An arginine on one helix of the HPr family phosphocarrier protein from Anaerofustis marked the site of this study. Near it lay a histidine, a lysine and, on a second helix, a patch of nonpolar side chains. The binder was a nanobody, numbered here sequentially along its chain. All the structures and binding outcomes came from computer prediction, and none was measured in the laboratory.

Target sequence: MIYSTTVKNETGIHARPAKVLVQEASKFVSDIKIKANDISVNCKSIMSVLALGATKGTNVEIDISGEDEKDAYNAIKYLFENNLNEPK

Starting nanobody: DVQLVESGGGLVQPGGSLRLSCAYSGSTSSILIMDWYRQAPGKERELVAGIDSPRLGGADSTNYADSVKGRFTISRDSAKNTVYLQMNSLKPEDTAVYYCNAFTNIGGRPSDYWGQGTQVTVSS

Modelled complex:
Amino acid sequence: MIYSTTVKNETGIHARPAKVLVQEASKFVSDIKIKANDISVNCKSIMSVLALGATKGTNVEIDISGEDEKDAYNAIKYLFENNLNEPK
Amino acid sequence: DVQLVESGGGLVQPGGSLRLSCAYSGSTSSILIMDWYRQAPGKERELVAGIDSPRLGGADSTNYADSVKGRFTISRDSAKNTVYLQMNSLKPEDTAVYYCNAFTNIGGRPSDYWGQGTQVTVSS
């Protein structure tokens, strides 16, 4: 399953929103990859997510594949809709 | 490992000010986020303020609990390996033990480290 969105966080996916994303992704057994800036990385690795350099306005694709992919998709979608727990 | 030592707590009158310090040491380059939490008697520990490292070497990002916005300021002095919490316009409801927390990624393993806490008491 693929979830596509744009980073709306004013300072991008910096350490705090990255922590939120990685911790949620790590709850699922599915493979979760995040792609931005032509780089695709493991969404369960905080250092890899930070290395994306995903600033405000960056397009991201999250590729979710596995046993619990539907639940993982819904959880990740909810986090991005809530701005990774940051004020809009 | 990371070690955290809080200091600067004490007894202060309402309307007064205190500056808390959190000296950090050890694997300090692995620290991604530093937070101040507080816990009042009979209450759950709550996030007060946080500061996190820039992803590309830019300025630090800060956040605050609504109850302290405009009164408290978190800052970092990287040369001294210290994070500060400047607390102004203190109120009796700010009375709590204040804890420093560091969220780290050491060798690919995320971990939280906690200080022992410093008591802040706001009373006439």
């Amino acid at each position: 399953m693929i979830y596509s969105t744009t980073v709306k966080n004013e300072t991008g996916i910096h350490a705090r929103p990255a922590k939120v994303l990685v911790q949620e992704a790590s709850k699922f057994v599915s493979d979760i990859k995040i792609k931005a800036n032509d780089i695709s990385v493991n969404c369960k690795s905080i250092m890899s997510v930070l290395a994306l350099g995903a600033t405000k306005g960056t397009n991201v694709e999250i590729d979710i594949s596995g046993e619990d992919e539907k639940d993982a998709y819904n959880a990740i979608k909810y986090l991005f809709e809530n701005n990774l727990n940051e004020p809009k | 490992d990371v070690q955290l030592v809080e200091s600067g707590g004490g007894l202060v009158q309402p309307g007064g000010s205190l500056r808390l310090s959190c000296a950090y040491s050890g694997s300090t380059s692995s620290i991604l986020i530093m937070d101040w939490y507080r816990q009042a008697p009979g209450k759950e520990r709550e996030l007060v303020a946080g500061i996190d490292s820039p992803r590309l070497g830019g300025a630090d990002s800060t956040n605050y609990a609504d109850s302290v916005k405009g009164r408290f300021t978190i800052s970092r002095d990287s040369a001294k390996n210290t994070v500060y919490l400047q607390m102004n316009s203190l109120k009796p409801e700010d009375t709590a033990v204040y804890y420093c927390n560091a969220f780290t990624n050491i060798g690919g393993r995320p971990s939280d480290y906690w200080g022992q806490g410093t008591q802040v008491t706001v009373s006439s």

In the starting model, the nanobody's Asp35 formed a salt bridge with target Arg16, while Asp52 and Asn63 hydrogen-bonded to the same residue. Ile33 lay against target Ala15, Arg16 and Lys19. Leu32, Phe103 and Asn105 gathered around target Ile46, and Arg55 rested on target Leu50. Every substitution below was made in the nanobody, on the current lead, meaning the best design up to that point.

## Design 1: Leu32 and Ile33

Changing Leu32 to Tyr and Ile33 to Thr was computed to be strongly unfavorable. These CDR1 residues had covered target Ile46 and the helix around Arg16, and the variant could not be placed reliably. A smaller, polar threonine may have covered that helix poorly, though the tyrosine could also have been responsible.

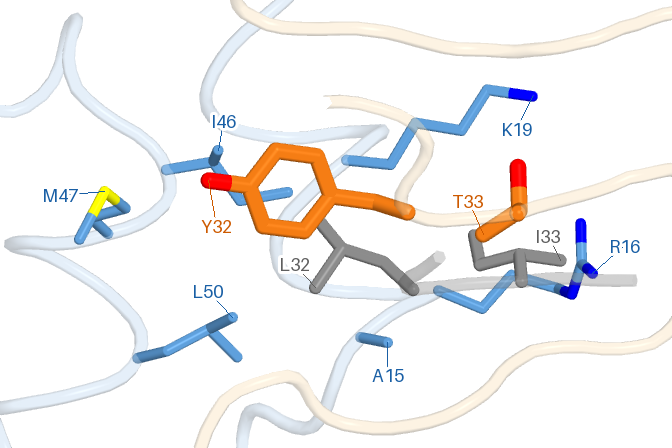
Leu32 to Tyr and Ile33 to Thr near target Arg16, Lys19 and Ile46, with old side chains gray, new ones orange and target residues blue. Each close-up shows one of several predicted models, with close polar atoms joined by dashes; the text counts only contacts that most of the models share.

## Design 2: Asp52 and Asn105

Asp52 to Val with Asn105 to Val was also computed to be highly unfavorable, and no dependable pose emerged. In CDR2, Asp52 had hydrogen-bonded to target His14 and the backbone of Ala15 and Arg16, which a valine side chain cannot do. In CDR3, Asn105 had lain against target Ile46.

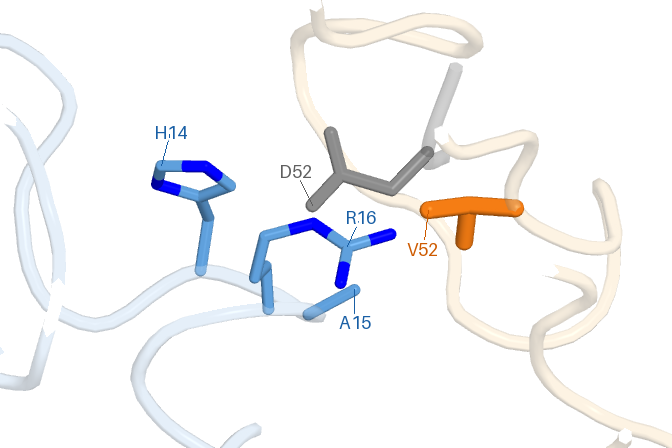
Asp52 to Val beside target His14, Ala15 and Arg16.

## Design 3: Ile33 and Asn105

Ile33 to Met and Asn105 to Gln were together computed to be strongly favorable, and this design became the current lead. The flexible methionine kept the isoleucine's partners. Glutamine, one carbon longer than asparagine, still touched target Ile46 and now hydrogen-bonded to the backbone of Lys44 and Ile46.

The pose shifted as well. The nanobody's Met34 backbone bonded to target Arg16, Asp52 traded its bonds to His14 and Ala15 for a salt bridge with Arg16, and Phe103 reached Gln23, while Leu32 drew away from Ile46. The added polar contacts plausibly explained the gain, but neither substitution could be credited alone.

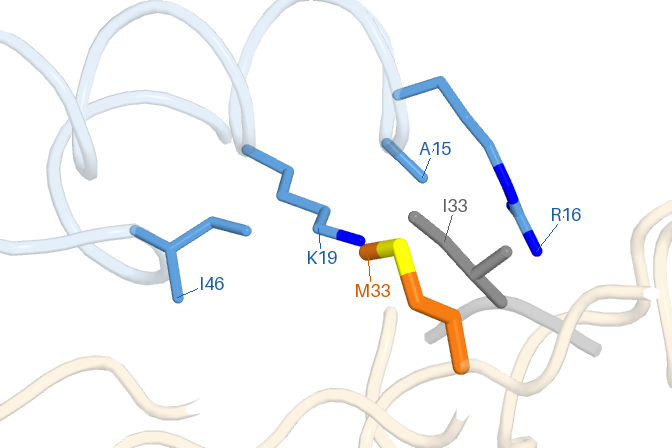
Ile33 to Met among target Ala15, Arg16, Lys19 and Ile46.

## Design 4: Asp35, Leu56 and Asp112

The combination of Asp35 to Pro, Leu56 to Ala and Asp112 to Val was computed to be severely unfavorable, with no trustworthy placement. Leu56 had only grazed the target, but Asp35 had paired with target Arg16, and Asp112 in CDR3 with Lys19 and Gln23. Removing two charges facing a basic helix was the likelier cause.

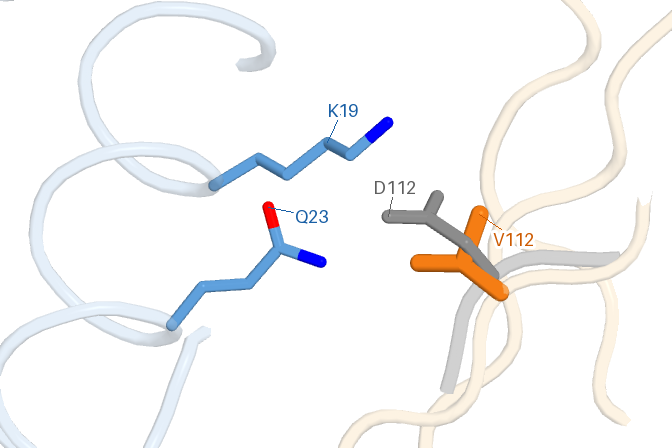
Asp112 to Val near target Lys19 and Gln23, with the variant laid onto the earlier design's pose.

## Design 5: Met34, Asp52 and Asp112

Met34 to Gln, Asp52 to Trp and Asp112 to Gln were computed to be very unfavorable as a set, leaving the pose uncertain. Met34 had bonded through its backbone, which glutamine retains, so suspicion fell more on the lost acidic partners of target Arg16 and Lys19.

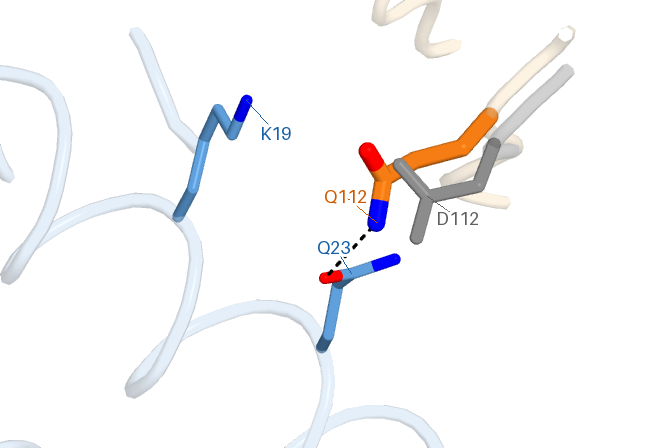
Asp112 to Gln beside target Lys19 and Gln23.

## Design 6: Asp35 and Pro110

Pairing Asp35 to Asn with Pro110 to Arg was computed to be strongly unfavorable, again without a reliable pose. Asparagine has aspartate's shape but no charge to offer target Arg16. In CDR3, the proline had rested on target Gln23 and Ser26, and arginine brought positive charge toward an already basic surface.

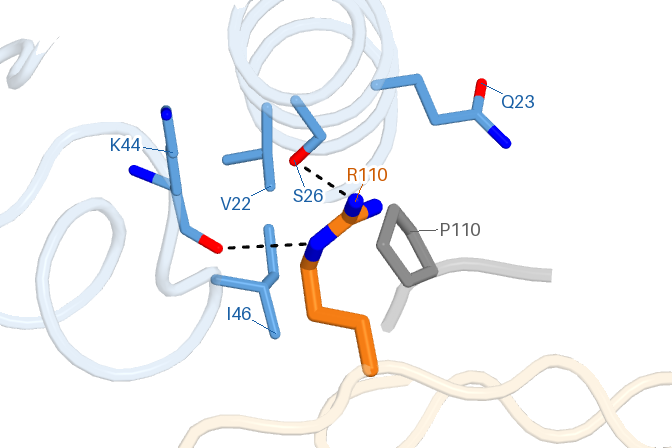
Pro110 to Arg near target Gln23, Ser26 and Lys44.

## Design 7: Asp35 and Pro110

Asp35 to Phe with Pro110 to Asn was likewise computed to be highly unfavorable. No credible complex formed in the model. An aromatic ring could not supply the salt bridge to target Arg16, and losing the proline may have loosened CDR3.

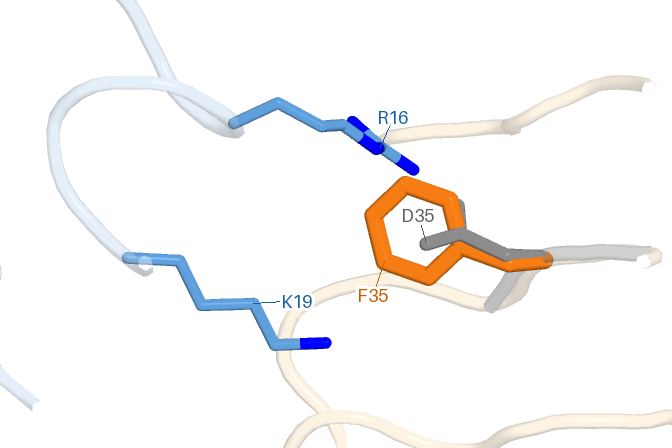
Asp35 to Phe near target Arg16 and Lys19, with the variant laid onto the earlier design's pose.

## Design 8: Met33, Arg55 and Gln105

Met33 to Ile, Arg55 to Leu and Gln105 to Asn were computed to be unfavorable by a wide margin. Two of these restored starting residues, and the pose shifted, recovering several starting contacts. Leu55 packed against target His14 and Leu50, but the shorter Asn105 made neither backbone hydrogen bond, and Met34 let go of target Arg16. This supported the value of Met33 and Gln105 as a pair.

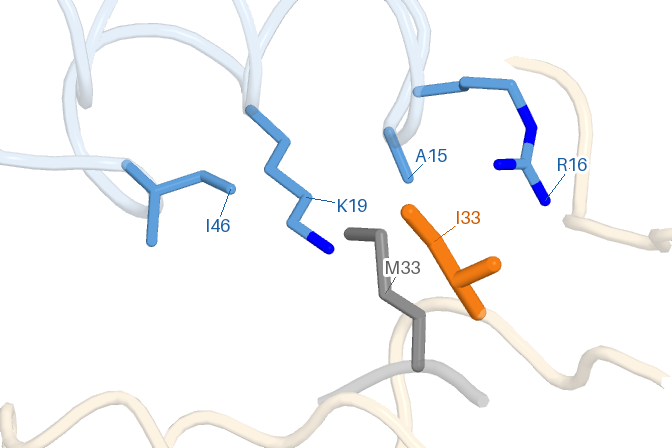
Met33 to Ile among target Ala15, Arg16, Lys19 and Ile46.

## Design 9: Leu32 and Pro110

For Leu32 to Arg with Pro110 to Thr, the result was computed to be strongly unfavorable. Arginine gained packing on target Ile46 and Met47, while threonine only brushed the helix where proline had sat. Target Arg16 lost its bonds to both Met34 and Asp52, which probably outweighed the new packing.

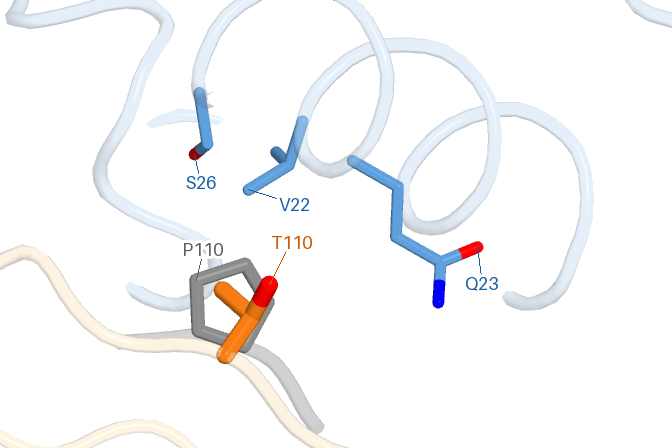
Pro110 to Thr beside target Val22, Gln23 and Ser26.

## Design 10: Asp35 and Gln105

Asp35 to Gly and Gln105 to Tyr were computed to be severely unfavorable, and the nanobody's position was unresolved. Glycine left nothing to pair with target Arg16, and tyrosine lacked the amide that had bonded to the backbone of target Lys44 and Ile46.

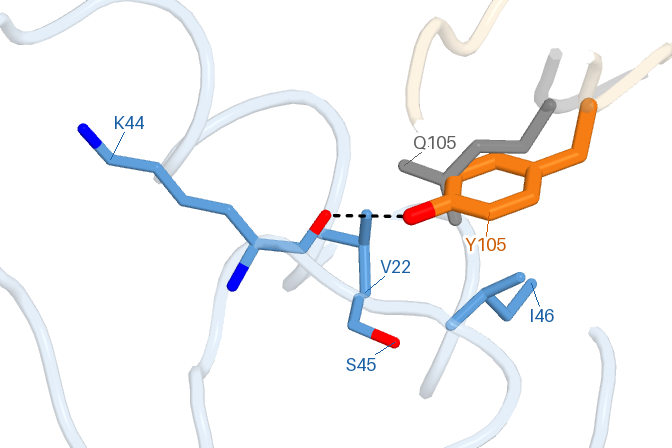
Gln105 to Tyr near target Lys44, Ser45 and Ile46.

## Design 11: Phe103 and Asp112

Though chemically modest, Phe103 to Tyr with Asp112 to Asn was computed to be very unfavorable. Tyrosine kept the ring's contacts with target Lys19, Gln23 and Ile46, but neutral Asn112 hardly reached Lys19 or Gln23. Lys19 paired with the nanobody's Asp35 instead, and Met34 lost its bond to target Arg16. The missing charge seemed the likelier cause.

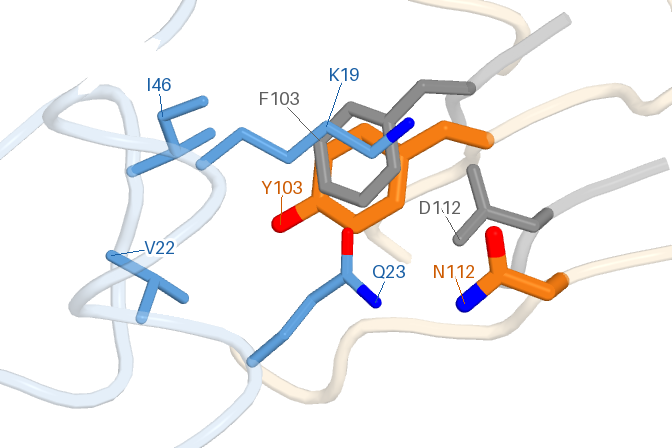
Phe103 to Tyr and Asp112 to Asn near target Lys19, Gln23 and Ile46.

## Design 12: Arg55, Leu56 and Gly108

Arg55 to Leu, Leu56 to Ile and Gly108 to Leu were computed to be favorable, and all three entered the current lead. In CDR2, Leu55 skimmed target Met47 as the arginine had, while Ile56 settled onto Leu50. In CDR3, Leu108 packed against target Lys44 and Ser45, where glycine had offered little. Extra nonpolar contact at the edges, with the salt bridges intact, may have accounted for the gain.

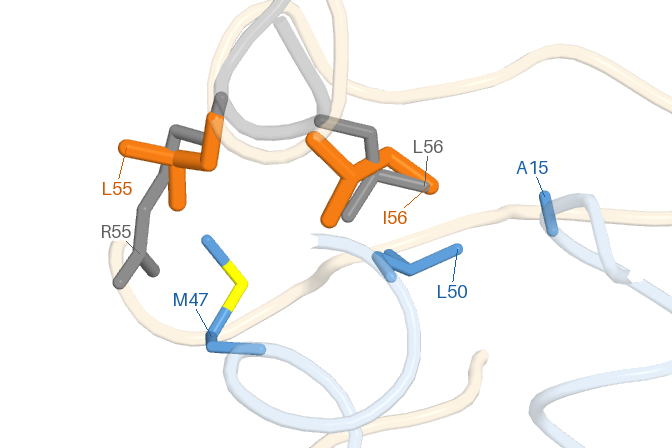
Leu56 to Ile and Arg55 to Leu near target Ala15, Met47 and Leu50.

## Design 13: Gly107 and Ser111

Gly107 to Arg together with Ser111 to Thr was computed to be favorable, giving a new current lead. Neither CDR3 position touched the target consistently before or after, and packing was lost between Phe103 and target Ile46 and between Leu108 and target Lys44. The contacts did not explain this improvement.

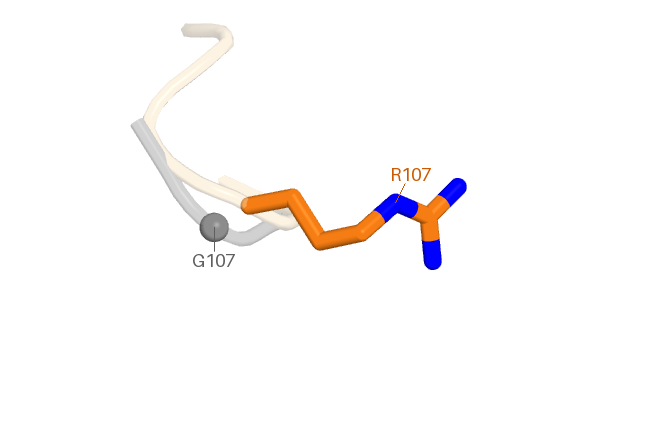
Gly107 to Arg, with no target residue close enough to be drawn.

## Design 14: Leu32 and Asp112

Leu32 to Val with Asp112 to Asn was computed to be strongly unfavorable. Valine packed on target Ile46, and asparagine did hydrogen-bond to Lys19 and Gln23. Yet Lys19 again turned to the nanobody's Asp35, and Pro110 slipped off target Gln23, suggesting that hydrogen bonds could not substitute for the charge.

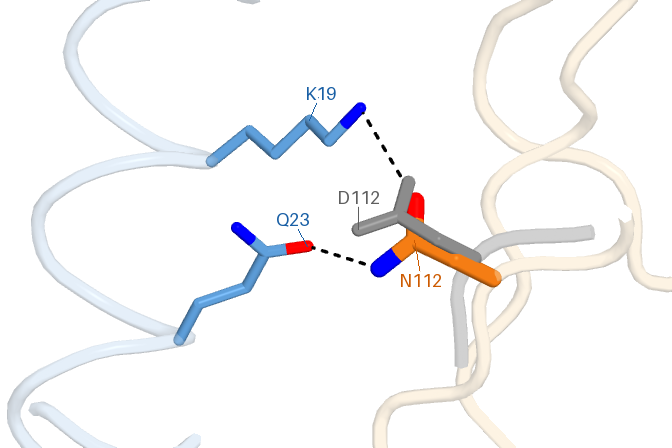
Asp112 to Asn beside target Lys19 and Gln23.

## Design 15: Leu32 and Pro110

Two aromatic substitutions, Leu32 to Tyr and Pro110 to Trp, were computed to be highly unfavorable. Both rings reached target Ile46, and the tryptophan also touched Val22 and bonded to the Lys44 backbone. Gln105 lost both its backbone bonds, perhaps crowded out, and Met34 lost its hold on target Arg16.

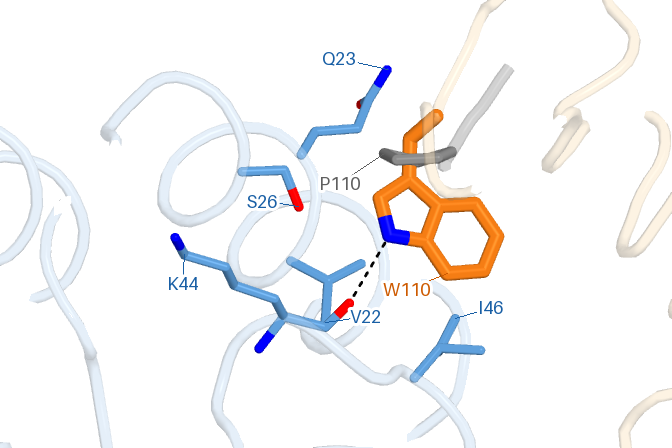
Pro110 to Trp near target Val22, Lys44 and Ile46.

## Design 16: Leu55 and Asp112

A large unfavorable change was computed for Leu55 to Trp with Asp112 to Tyr. Tryptophan found no lasting partner. Tyrosine bonded to and packed against target Gln23 but could not keep the Lys19 salt bridge. Phe103 and Pro110 left Gln23, and the bond from Met34 to target Arg16 disappeared.

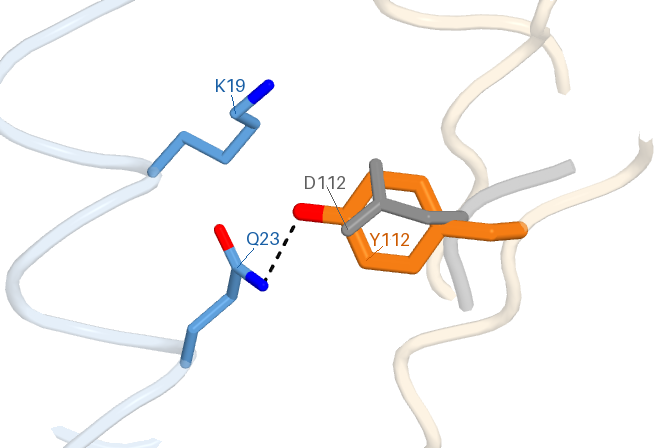
Asp112 to Tyr beside target Lys19 and Gln23.

## Design 17: Leu55, Asn101 and Gln105

Leu55 to Phe, Asn101 to Phe and Gln105 to Gly were computed to be severely unfavorable, yielding no convincing pose. The first two residues had only brushed target Met47 and Lys19, respectively. Removing the glutamine's hydrogen bonds was the more obvious loss, although the added rings might also have interfered.

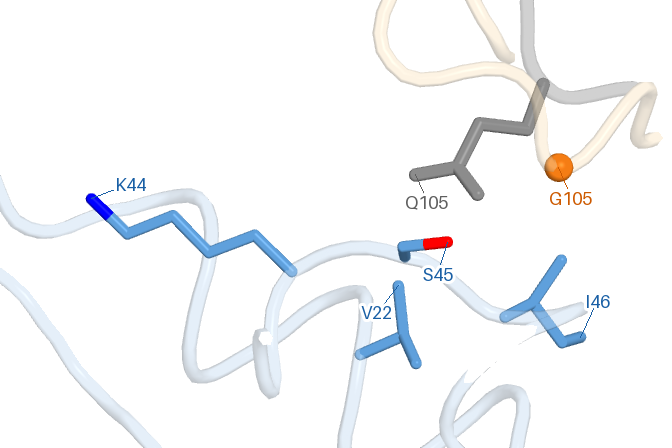
Gln105 to Gly near target Lys44, Ser45 and Ile46.

## Design 18: Asp35 and Leu55

Asp35 to Gln with Leu55 to Pro was computed to be strongly unfavorable. As with every replacement of Asp35, the partner of target Arg16, the pose could not be determined. Proline might additionally have distorted CDR2.

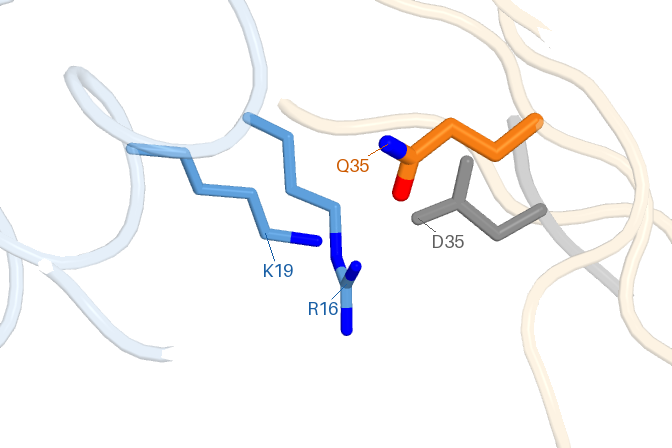
Asp35 to Gln beside target Arg16 and Lys19.

## What the predictions favored

Design 13 was the best overall and was computed to be far more favorable than the start, with a confidently modelled interface. It carried Met33, Leu55, Ile56, Gln105, Arg107, Leu108 and Thr111.

Final nanobody: DVQLVESGGGLVQPGGSLRLSCAYSGSTSSILMMDWYRQAPGKERELVAGIDSPLIGGADSTNYADSVKGRFTISRDSAKNTVYLQMNSLKPEDTAVYYCNAFTQIRLRPTDYWGQGTQVTVSS

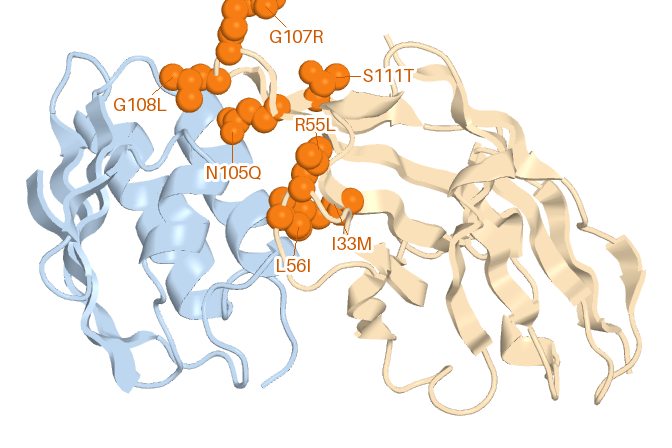
The final complex, with the target pale blue, the nanobody pale orange and side chains that differ from the start as orange spheres.

Substitutions always came in groups, so lessons about single positions remained inferences. The predictions favored acidic side chains facing the target's basic helix: Asp35 and Asp52 for Arg16, and Asp112 for Lys19 and Gln23. The nanobody backbone at Met34 and Ile51 also bonded to Arg16.

Around these charges, the models favored a flexible nonpolar Met33 over target Ala15, Arg16 and Lys19, the Phe103 ring against Lys19 and Gln23, and a compact Pro110 on Gln23 and Ser26. Position 105 suited an amide long enough to reach the backbone of target Lys44 and Ile46. Aliphatic side chains suited the edges, with Ile56 on target Met47 and Leu50, and Leu108 on Ser45.

The predictions argued against neutralizing any of the three aspartates, even with a similar amide, against replacing Gln105 or Pro110, and against adding bulk that gained packing at the expense of hydrogen bonds and salt bridges.